The target is a bacterial phosphopantetheine-binding protein: PRTPVEEILTQVWEQVLGIERVGIHDNFFELGGDSLLSIQVIAKAHQAGVQLTPKQMFQHQTIADLATVADTTGAIQAEQGLVVGSLAVRGIEDCLF

The starting antibody Fv, with heavy (HC) and light (LC) chains each numbered sequentially, is: VH: QVQLVQSGAEVKKPGSSVKVSCKASGGSIRDSFVSWVRQAPGQGLEWMGWILPDVRQTNYAQKFQGRVIITADESSNTAYMELNSLKSEDTAVYYCAKEDDDLYTPDSPYDFLLLAIWGQGTMVTVSS VL: DIVLTQTPLSLPVSLGDQASISCRSSQSLLFIDGIYLLHWYLQKPGQSPKLLIYKASDRASGVPDRFSGSGSGTDFTLKISRVEAEDLGVYFCSQGLDPMNPTFGAGTKLELK

The predicted pose of the binder on its target:
Amino acid sequence: PRTPVEEILTQVWEQVLGIERVGIHDNFFELGGDSLLSIQVIAKAHQAGVQLTPKQMFQHQTIADLATVADTTGAIQAEQGLVVGSLAVRGIEDCLF
Amino acid sequence: QVQLVQSGAEVKKPGSSVKVSCKASGGSIRDSFVSWVRQAPGQGLEWMGWILPDVRQTNYAQKFQGRVIITADESSNTAYMELNSLKSEDTAVYYCAKEDDDLYTPDSPYDFLLLAIWGQGTMVTVSS
Amino acid sequence: DIVLTQTPLSLPVSLGDQASISCRSSQSLLFIDGIYLLHWYLQKPGQSPKLLIYKASDRASGVPDRFSGSGSGTDFTLKISRVEAEDLGVYFCSQGLDPMNPTFGAGTKLELK
């Protein structure tokens, strides 16, 4: 992952797909994703401040592409700090961790 | 205003196939989910599947998997639904429907499969 | 599958009456942030369905304010404060939470007594 958004999406895809490591150029549906799992991705990403739509998930099927179109909330702008081992939060918030 | 105009009514024999067209005007189908929904006489609505034309991604209801093929031709701004191996139980009105792009906003990211725009319906009768 | 149960199946009314239609889901339709992916459609006789209410309570463009939607979790209600002749037809609830299997309620027929 090259950006905070790509990092969040990588973690979310790994959680939803049950895969230990997801590359940013891997295709979601080739990894075993489907429409139902895409809704889980959308929900988890939203909780981490990355706003996605189902249309975006089908139009941009790699993390690298999806990150270019994802909207962010104010939480993500402050979160350029650090998500370590858990969900992203704004700034240095130890509850993410 | 986007409008969807469907092909005319069809009478088919069991075992044959039907292909219904859905032409959009006033806007492109390229970036929209286009769904197909049917309604047997006196019955409720039944979702069949959708297509996202720009990436040719489809998703079909399990009941129709293997019998339904949904396609789109972006150059003619037309979606198609083909149903194979027709049975008398397939007698129904078939609707195409799509989302309304005006309902999408970045602040409301959920608007999935909201069927805002409907075609007029195509009656398909399957009888021997 | 997410099952939507509508009651009543038939609702006879006089013009000017209030009308209330219920939709109950077999599981919560909460997406996130209080957004419920429950929608209402009206199908007038001889016509295609039309979107009436989306996200449980938002009126579609051109829908009169005598229509209101409410509810949360699994229980949702559509109300018409004063029924007009143009409101007659069949009302369907629908859920969009599962994009692989959107489902509809069986419908409620609003008809004159």

All structures and binding effects here are computed by a model rather than measured.

Q: Is HC Asp31Ser, in CDR-H1, predicted to compromise binding relative to the starting design?

A: No, it matches it. Both residues hydrogen-bond to target Lys55 through their backbone, which a side-chain swap can leave intact. The starting design remains the incumbent.

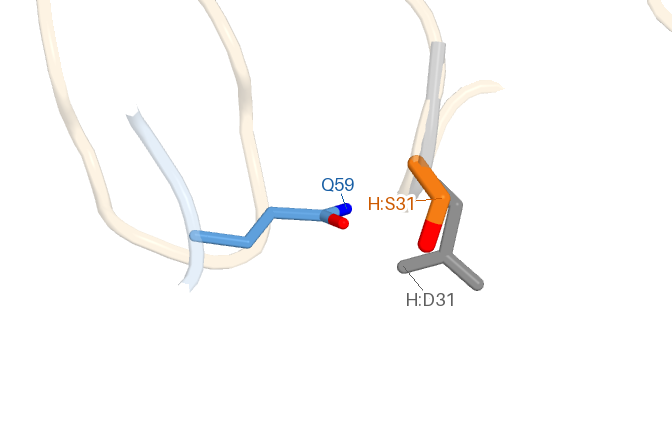
HC Asp31Ser near target Gln59, with the old side chain gray, the new one orange and the target's residues blue. In every panel, a dashed line is a polar contact in that particular model; the discussion ignores those that don't recur across predictions.

Q: Would HC Asn59Pro, in CDR-H2, be a step backward?

A: No, the prediction is more like standing still. Asparagine only grazes target Ser35, and proline makes no lasting contact. HC Asp54 also loses its hydrogen bond to target Gln59, at no evident cost. The change is not kept.

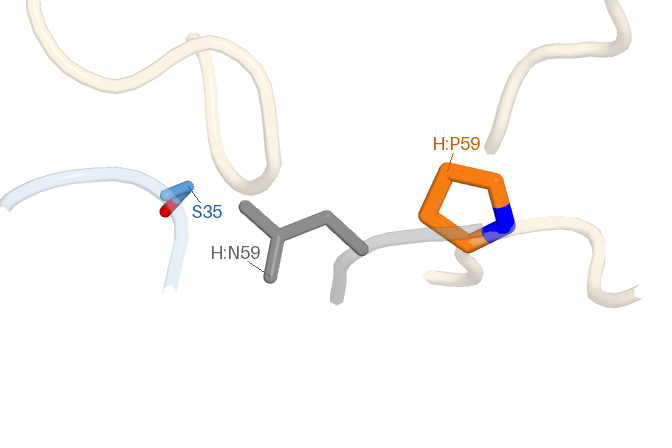
HC Asn59Pro with target Ser35.

Q: What verdict would you give HC Leu52Val, in CDR-H2?

A: Unfavourable; predicted binding goes down. Leucine rests against target Lys55 and Phe58, whereas the mutant cannot be placed reliably. Valine is also hydrophobic, but probably too short to reach both. Leucine stays.

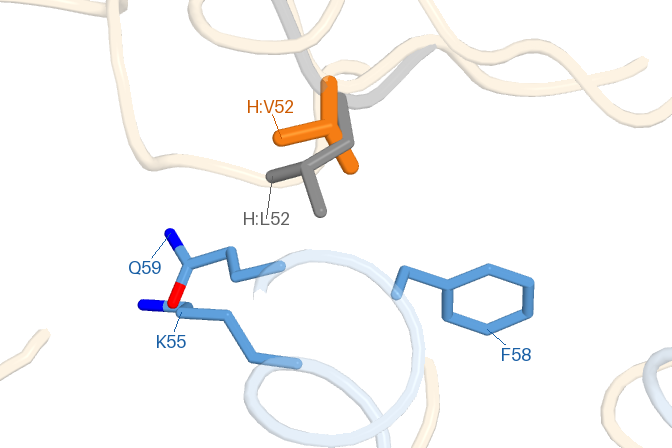
HC Leu52Val laid onto the earlier pose, with target Lys55, Phe58 and Gln59.

Q: Is HC Ser32Gly, in CDR-H1, an upgrade?

A: No, a predicted downgrade, so serine stays. It only brushes target Lys55, which hardly explains why the mutant has no dependable pose. Glycine may loosen the loop that presents HC Asp31 and Phe33.

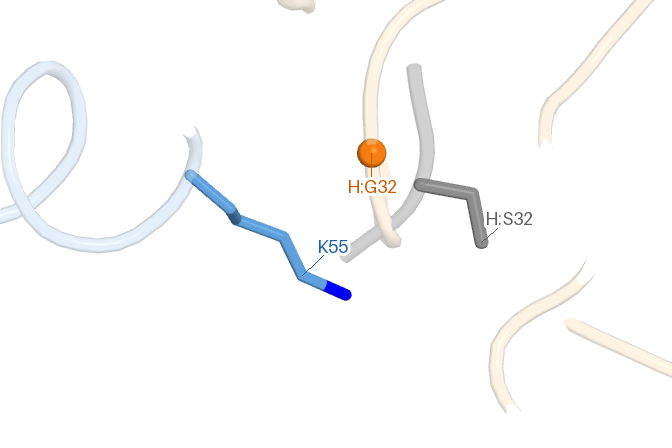
HC Ser32Gly with target Lys55.

Q: In which direction does LC Pro99Ile, in CDR-L3, push binding?

A: Upward, in the model. Proline lies against target Ser35 and Ile39, while isoleucine meets target Phe58 instead. LC Phe31 also gains contact with target Pro54, and LC Met100 with target Phe29. A branched hydrophobic side chain on a freer backbone plausibly fits this nonpolar surface better. This mutant becomes the incumbent.

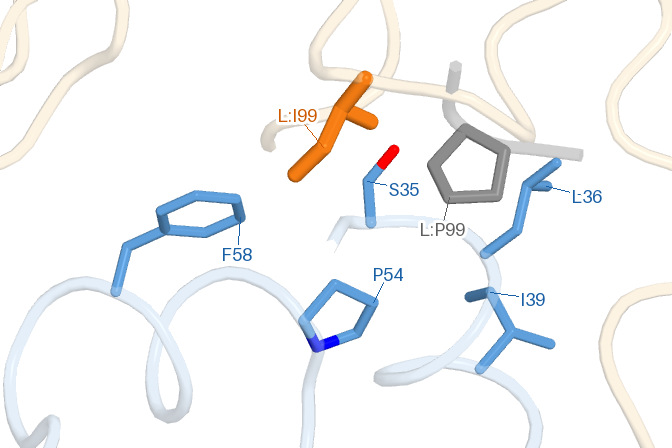
LC Pro99Ile with target Ser35, Leu36, Ile39, Pro54 and Phe58.

Q: Does HC Phe33Met, in CDR-H1, compromise binding relative to the incumbent?

A: Yes, it is predicted to compromise it severely. Phenylalanine leans on target Lys55, but with methionine the model finds no convincing pose. A flexible chain may be a poor substitute for a flat ring beside lysine. The change is dropped.

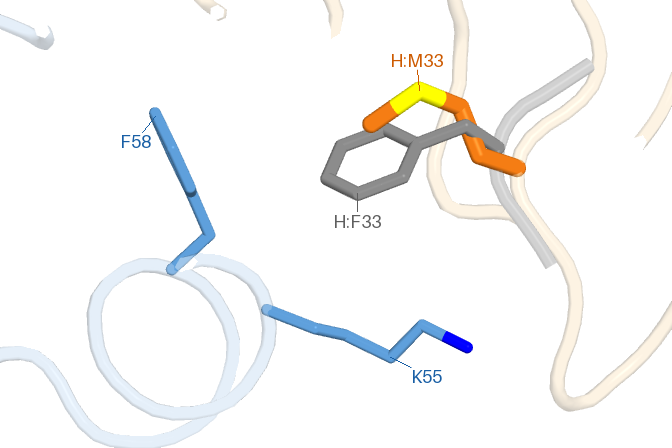
HC Phe33Met laid onto the earlier pose, with target Lys55 and Phe58.

Q: Would HC Phe112Pro, in CDR-H3, be a step backward?

A: Yes, predicted binding worsens sharply, and the incumbent stands. Phenylalanine touches target Pro54 in the starting design but has no stable target contact in the incumbent, so contacts do not explain the mutant's uncertain placement. Proline may distort the loop or remove a ring that supports it.

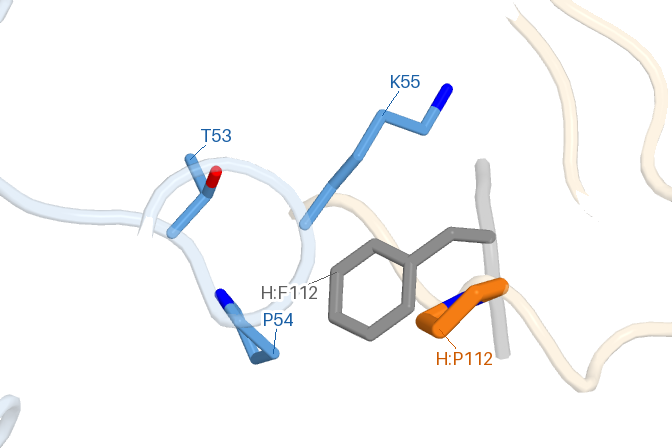
HC Phe112Pro laid onto the earlier pose, with target Thr53, Pro54 and Lys55.

Q: What verdict would you give HC Phe112Tyr?

A: Neutral; computed binding is essentially flat. Neither ring touches the target consistently, although HC Leu52 gains contact with target Phe58 and HC Val55 with target Gln59. A similarly sized ring seems to serve the loop equally well. Phenylalanine is retained.

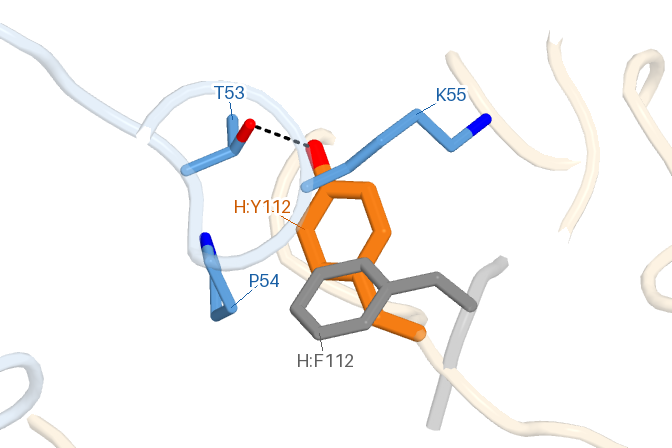
HC Phe112Tyr with target Thr53, Pro54 and Lys55.

Q: Is HC Phe112Trp an upgrade?

A: No, the model calls it a downgrade. Unlike phenylalanine, tryptophan reaches target Ile39 and Pro54, and CDR-H2 gains packing against target Phe58 and Gln59. However, LC Phe31 loses target Pro54, LC Leu97 loses target Ile39, and HC Gln57 loses its hydrogen bond to target Gln61. The larger ring appears to displace useful LC contacts, and it is not adopted.

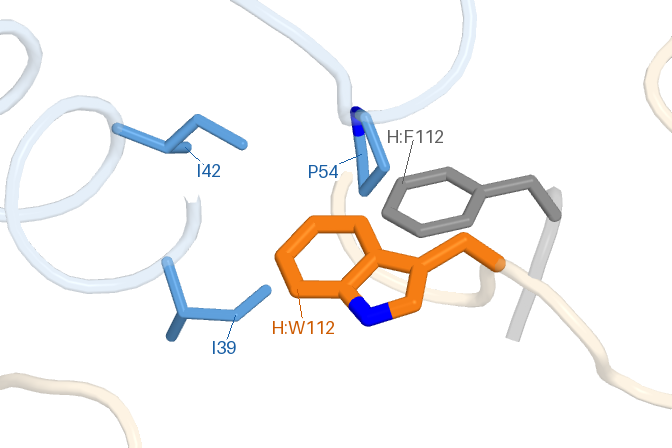
HC Phe112Trp with target Ile39, Ile42 and Pro54, the old binder laid onto the new pose.

Q: In which direction does LC Phe31Val, in CDR-L1, push binding?

A: Downward, by prediction. Phenylalanine covers a hydrophobic patch formed by target Ile39, Ile42 and Pro54, which valine seems too small to reach. New contacts from HC Gln57 to target Phe58 and HC Phe112 to target Ile39 do not compensate. Phenylalanine stays.

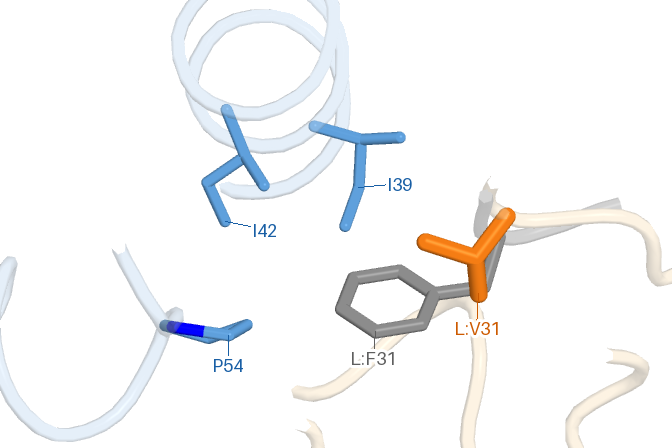
LC Phe31Val with target Ile39, Ile42 and Pro54.

Q: Does HC Phe33Asn compromise binding relative to the incumbent?

A: Yes, it is expected to. The ring's contact with target Lys55 disappears, asparagine finds no steady partner, and the binder adopts a different pose. A small polar amide probably cannot supply the surface that anchors this spot. The incumbent is unchanged.

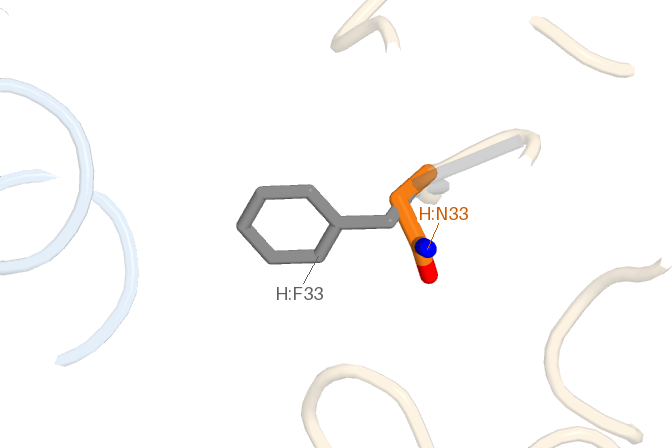
HC Phe33Asn, the old binder laid onto the new pose, with no target residue near enough to draw.

Q: Would LC Met100Leu, in CDR-L3, be a step backward?

A: Yes, modelled binding worsens. Methionine touches target Phe29, Asp34, Ser35 and Phe58, and its backbone hydrogen-bonds to that serine. Leucine keeps only the packing against Ser35, perhaps because it is shorter and branched. LC Phe31 also loses target Pro54, and LC Asp98 loses target Leu36. A salt bridge from HC Asp101 to target Lys55 and added CDR-H2 packing on target Phe58 do not make up the difference, so methionine stays.

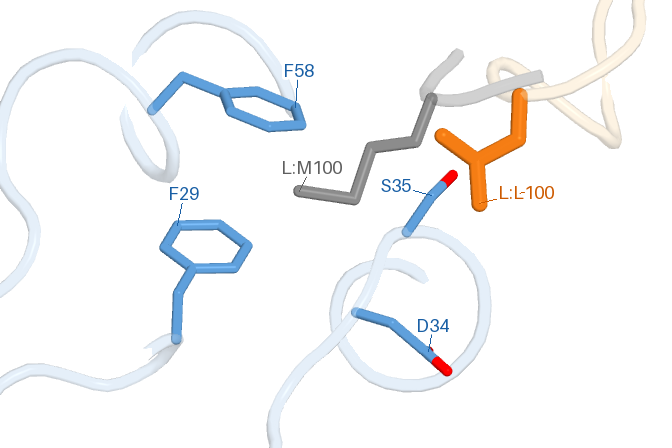
LC Met100Leu with target Phe29, Asp34, Ser35 and Phe58.

Q: What verdict would you give HC Asp31Tyr?

A: Neutral; predicted binding is about level. The backbone hydrogen bond to target Lys55 persists, as it does with serine, suggesting that the side chain matters little here. Aspartate is retained.

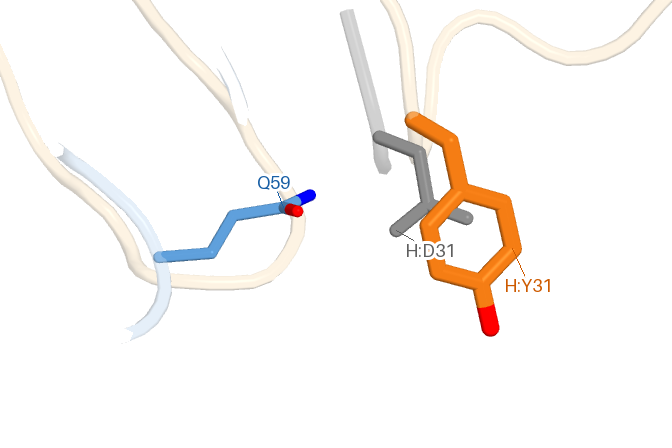
HC Asp31Tyr near target Gln59.

Q: Is LC Ile32Ala, in CDR-L1, an upgrade?

A: No, a large predicted downgrade. Isoleucine sits against Ala43 on a target helix, and the alanine mutant has no trustworthy pose. With so small a partner, the binder probably has to supply the hydrophobic bulk. Isoleucine stays.

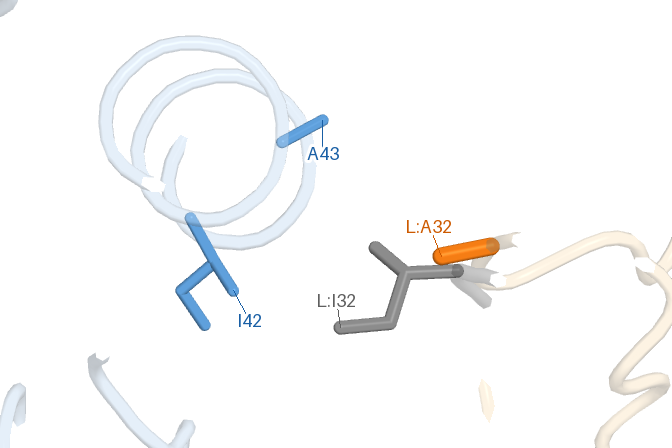
LC Ile32Ala laid onto the earlier pose, with target Ile42 and Ala43.

Q: In which direction does HC Asp54Asn, in CDR-H2, push binding?

A: Downward, according to the model, so aspartate stays. It hydrogen-bonds to target Gln59, which asparagine merely skims. LC Phe31 loses target Pro54, while HC Gln57 gains target Phe58. A carboxylate may be the better acceptor, but HC Asn59Pro loses the same bond without penalty, so that is unlikely to be the whole explanation.

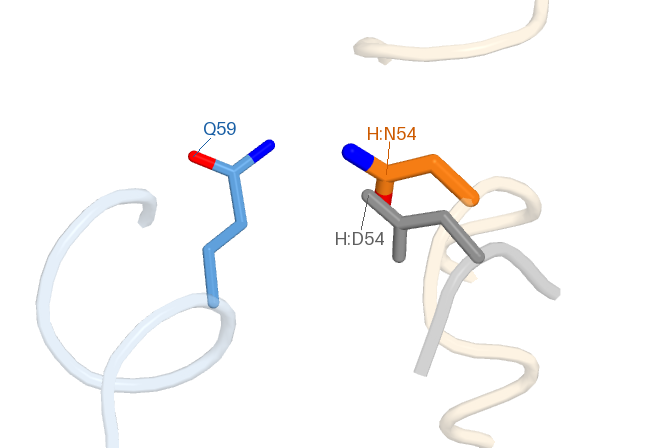
HC Asp54Asn with target Gln59.

Q: Does HC Phe33Trp compromise binding relative to the incumbent?

A: No, it is a large predicted improvement. Phenylalanine contacts target Lys55, whereas tryptophan spans both Pro54 and Lys55, and HC Val55 gains contact with target Gln59. Together with the methionine and asparagine mutants, this suggests a need for a broad aromatic face against proline's ring and lysine's aliphatic stem. This mutant becomes the incumbent.

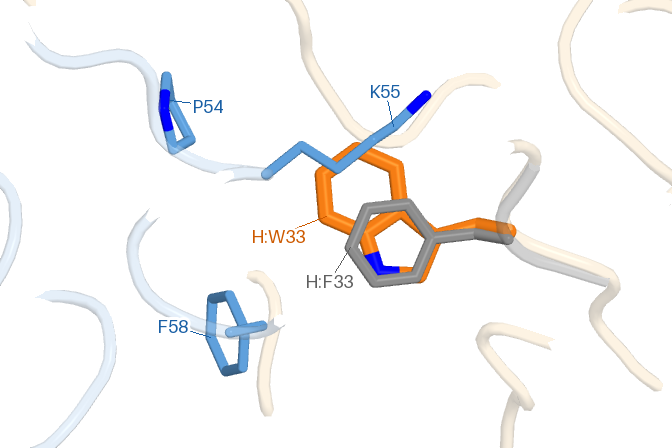
HC Phe33Trp with target Pro54, Lys55 and Phe58, the old binder laid onto the new pose.

The best design overall carries LC Pro99Ile and HC Phe33Trp. It is predicted to bind far better than the start, with moderate confidence in the modelled interface. Its sequence is: VH: QVQLVQSGAEVKKPGSSVKVSCKASGGSIRDSWVSWVRQAPGQGLEWMGWILPDVRQTNYAQKFQGRVIITADESSNTAYMELNSLKSEDTAVYYCAKEDDDLYTPDSPYDFLLLAIWGQGTMVTVSS VL: DIVLTQTPLSLPVSLGDQASISCRSSQSLLFIDGIYLLHWYLQKPGQSPKLLIYKASDRASGVPDRFSGSGSGTDFTLKISRVEAEDLGVYFCSQGLDIMNPTFGAGTKLELK

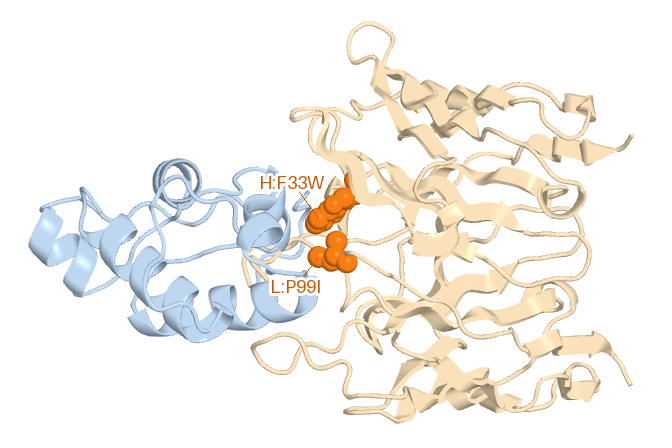
The whole final complex, with the target pale blue, the binder pale orange and the side chains that differ from the start as orange spheres.

Against this target, the predictions favour a large aromatic at HC 33 over target Pro54 and Lys55, and leucine at HC 52 against target Lys55 and Phe58. They favour isoleucine over proline at LC 99 beside target Phe58, and a long, flexible methionine at LC 100 reaching target Phe29. The target's helical patch of Ile39, Ile42 and Ala43 suits hydrophobic bulk, supplied by LC Phe31 and Ile32.

Among polar residues, aspartate is preferred to asparagine at HC 54, facing target Gln59. The final model also pairs HC Glu99 with target Lys55, HC Asp111 with target Thr53 and Lys55, and HC Tyr110 with target His46, though no mutant tests these. HC 31 tolerates varied side chains, and HC 59 accepts proline.

The predictions argue against shortening the hydrophobic anchors, removing the ring at HC 33 or placing glycine at HC 32. At HC 112, they favour phenylalanine or tyrosine over proline or the bulkier tryptophan.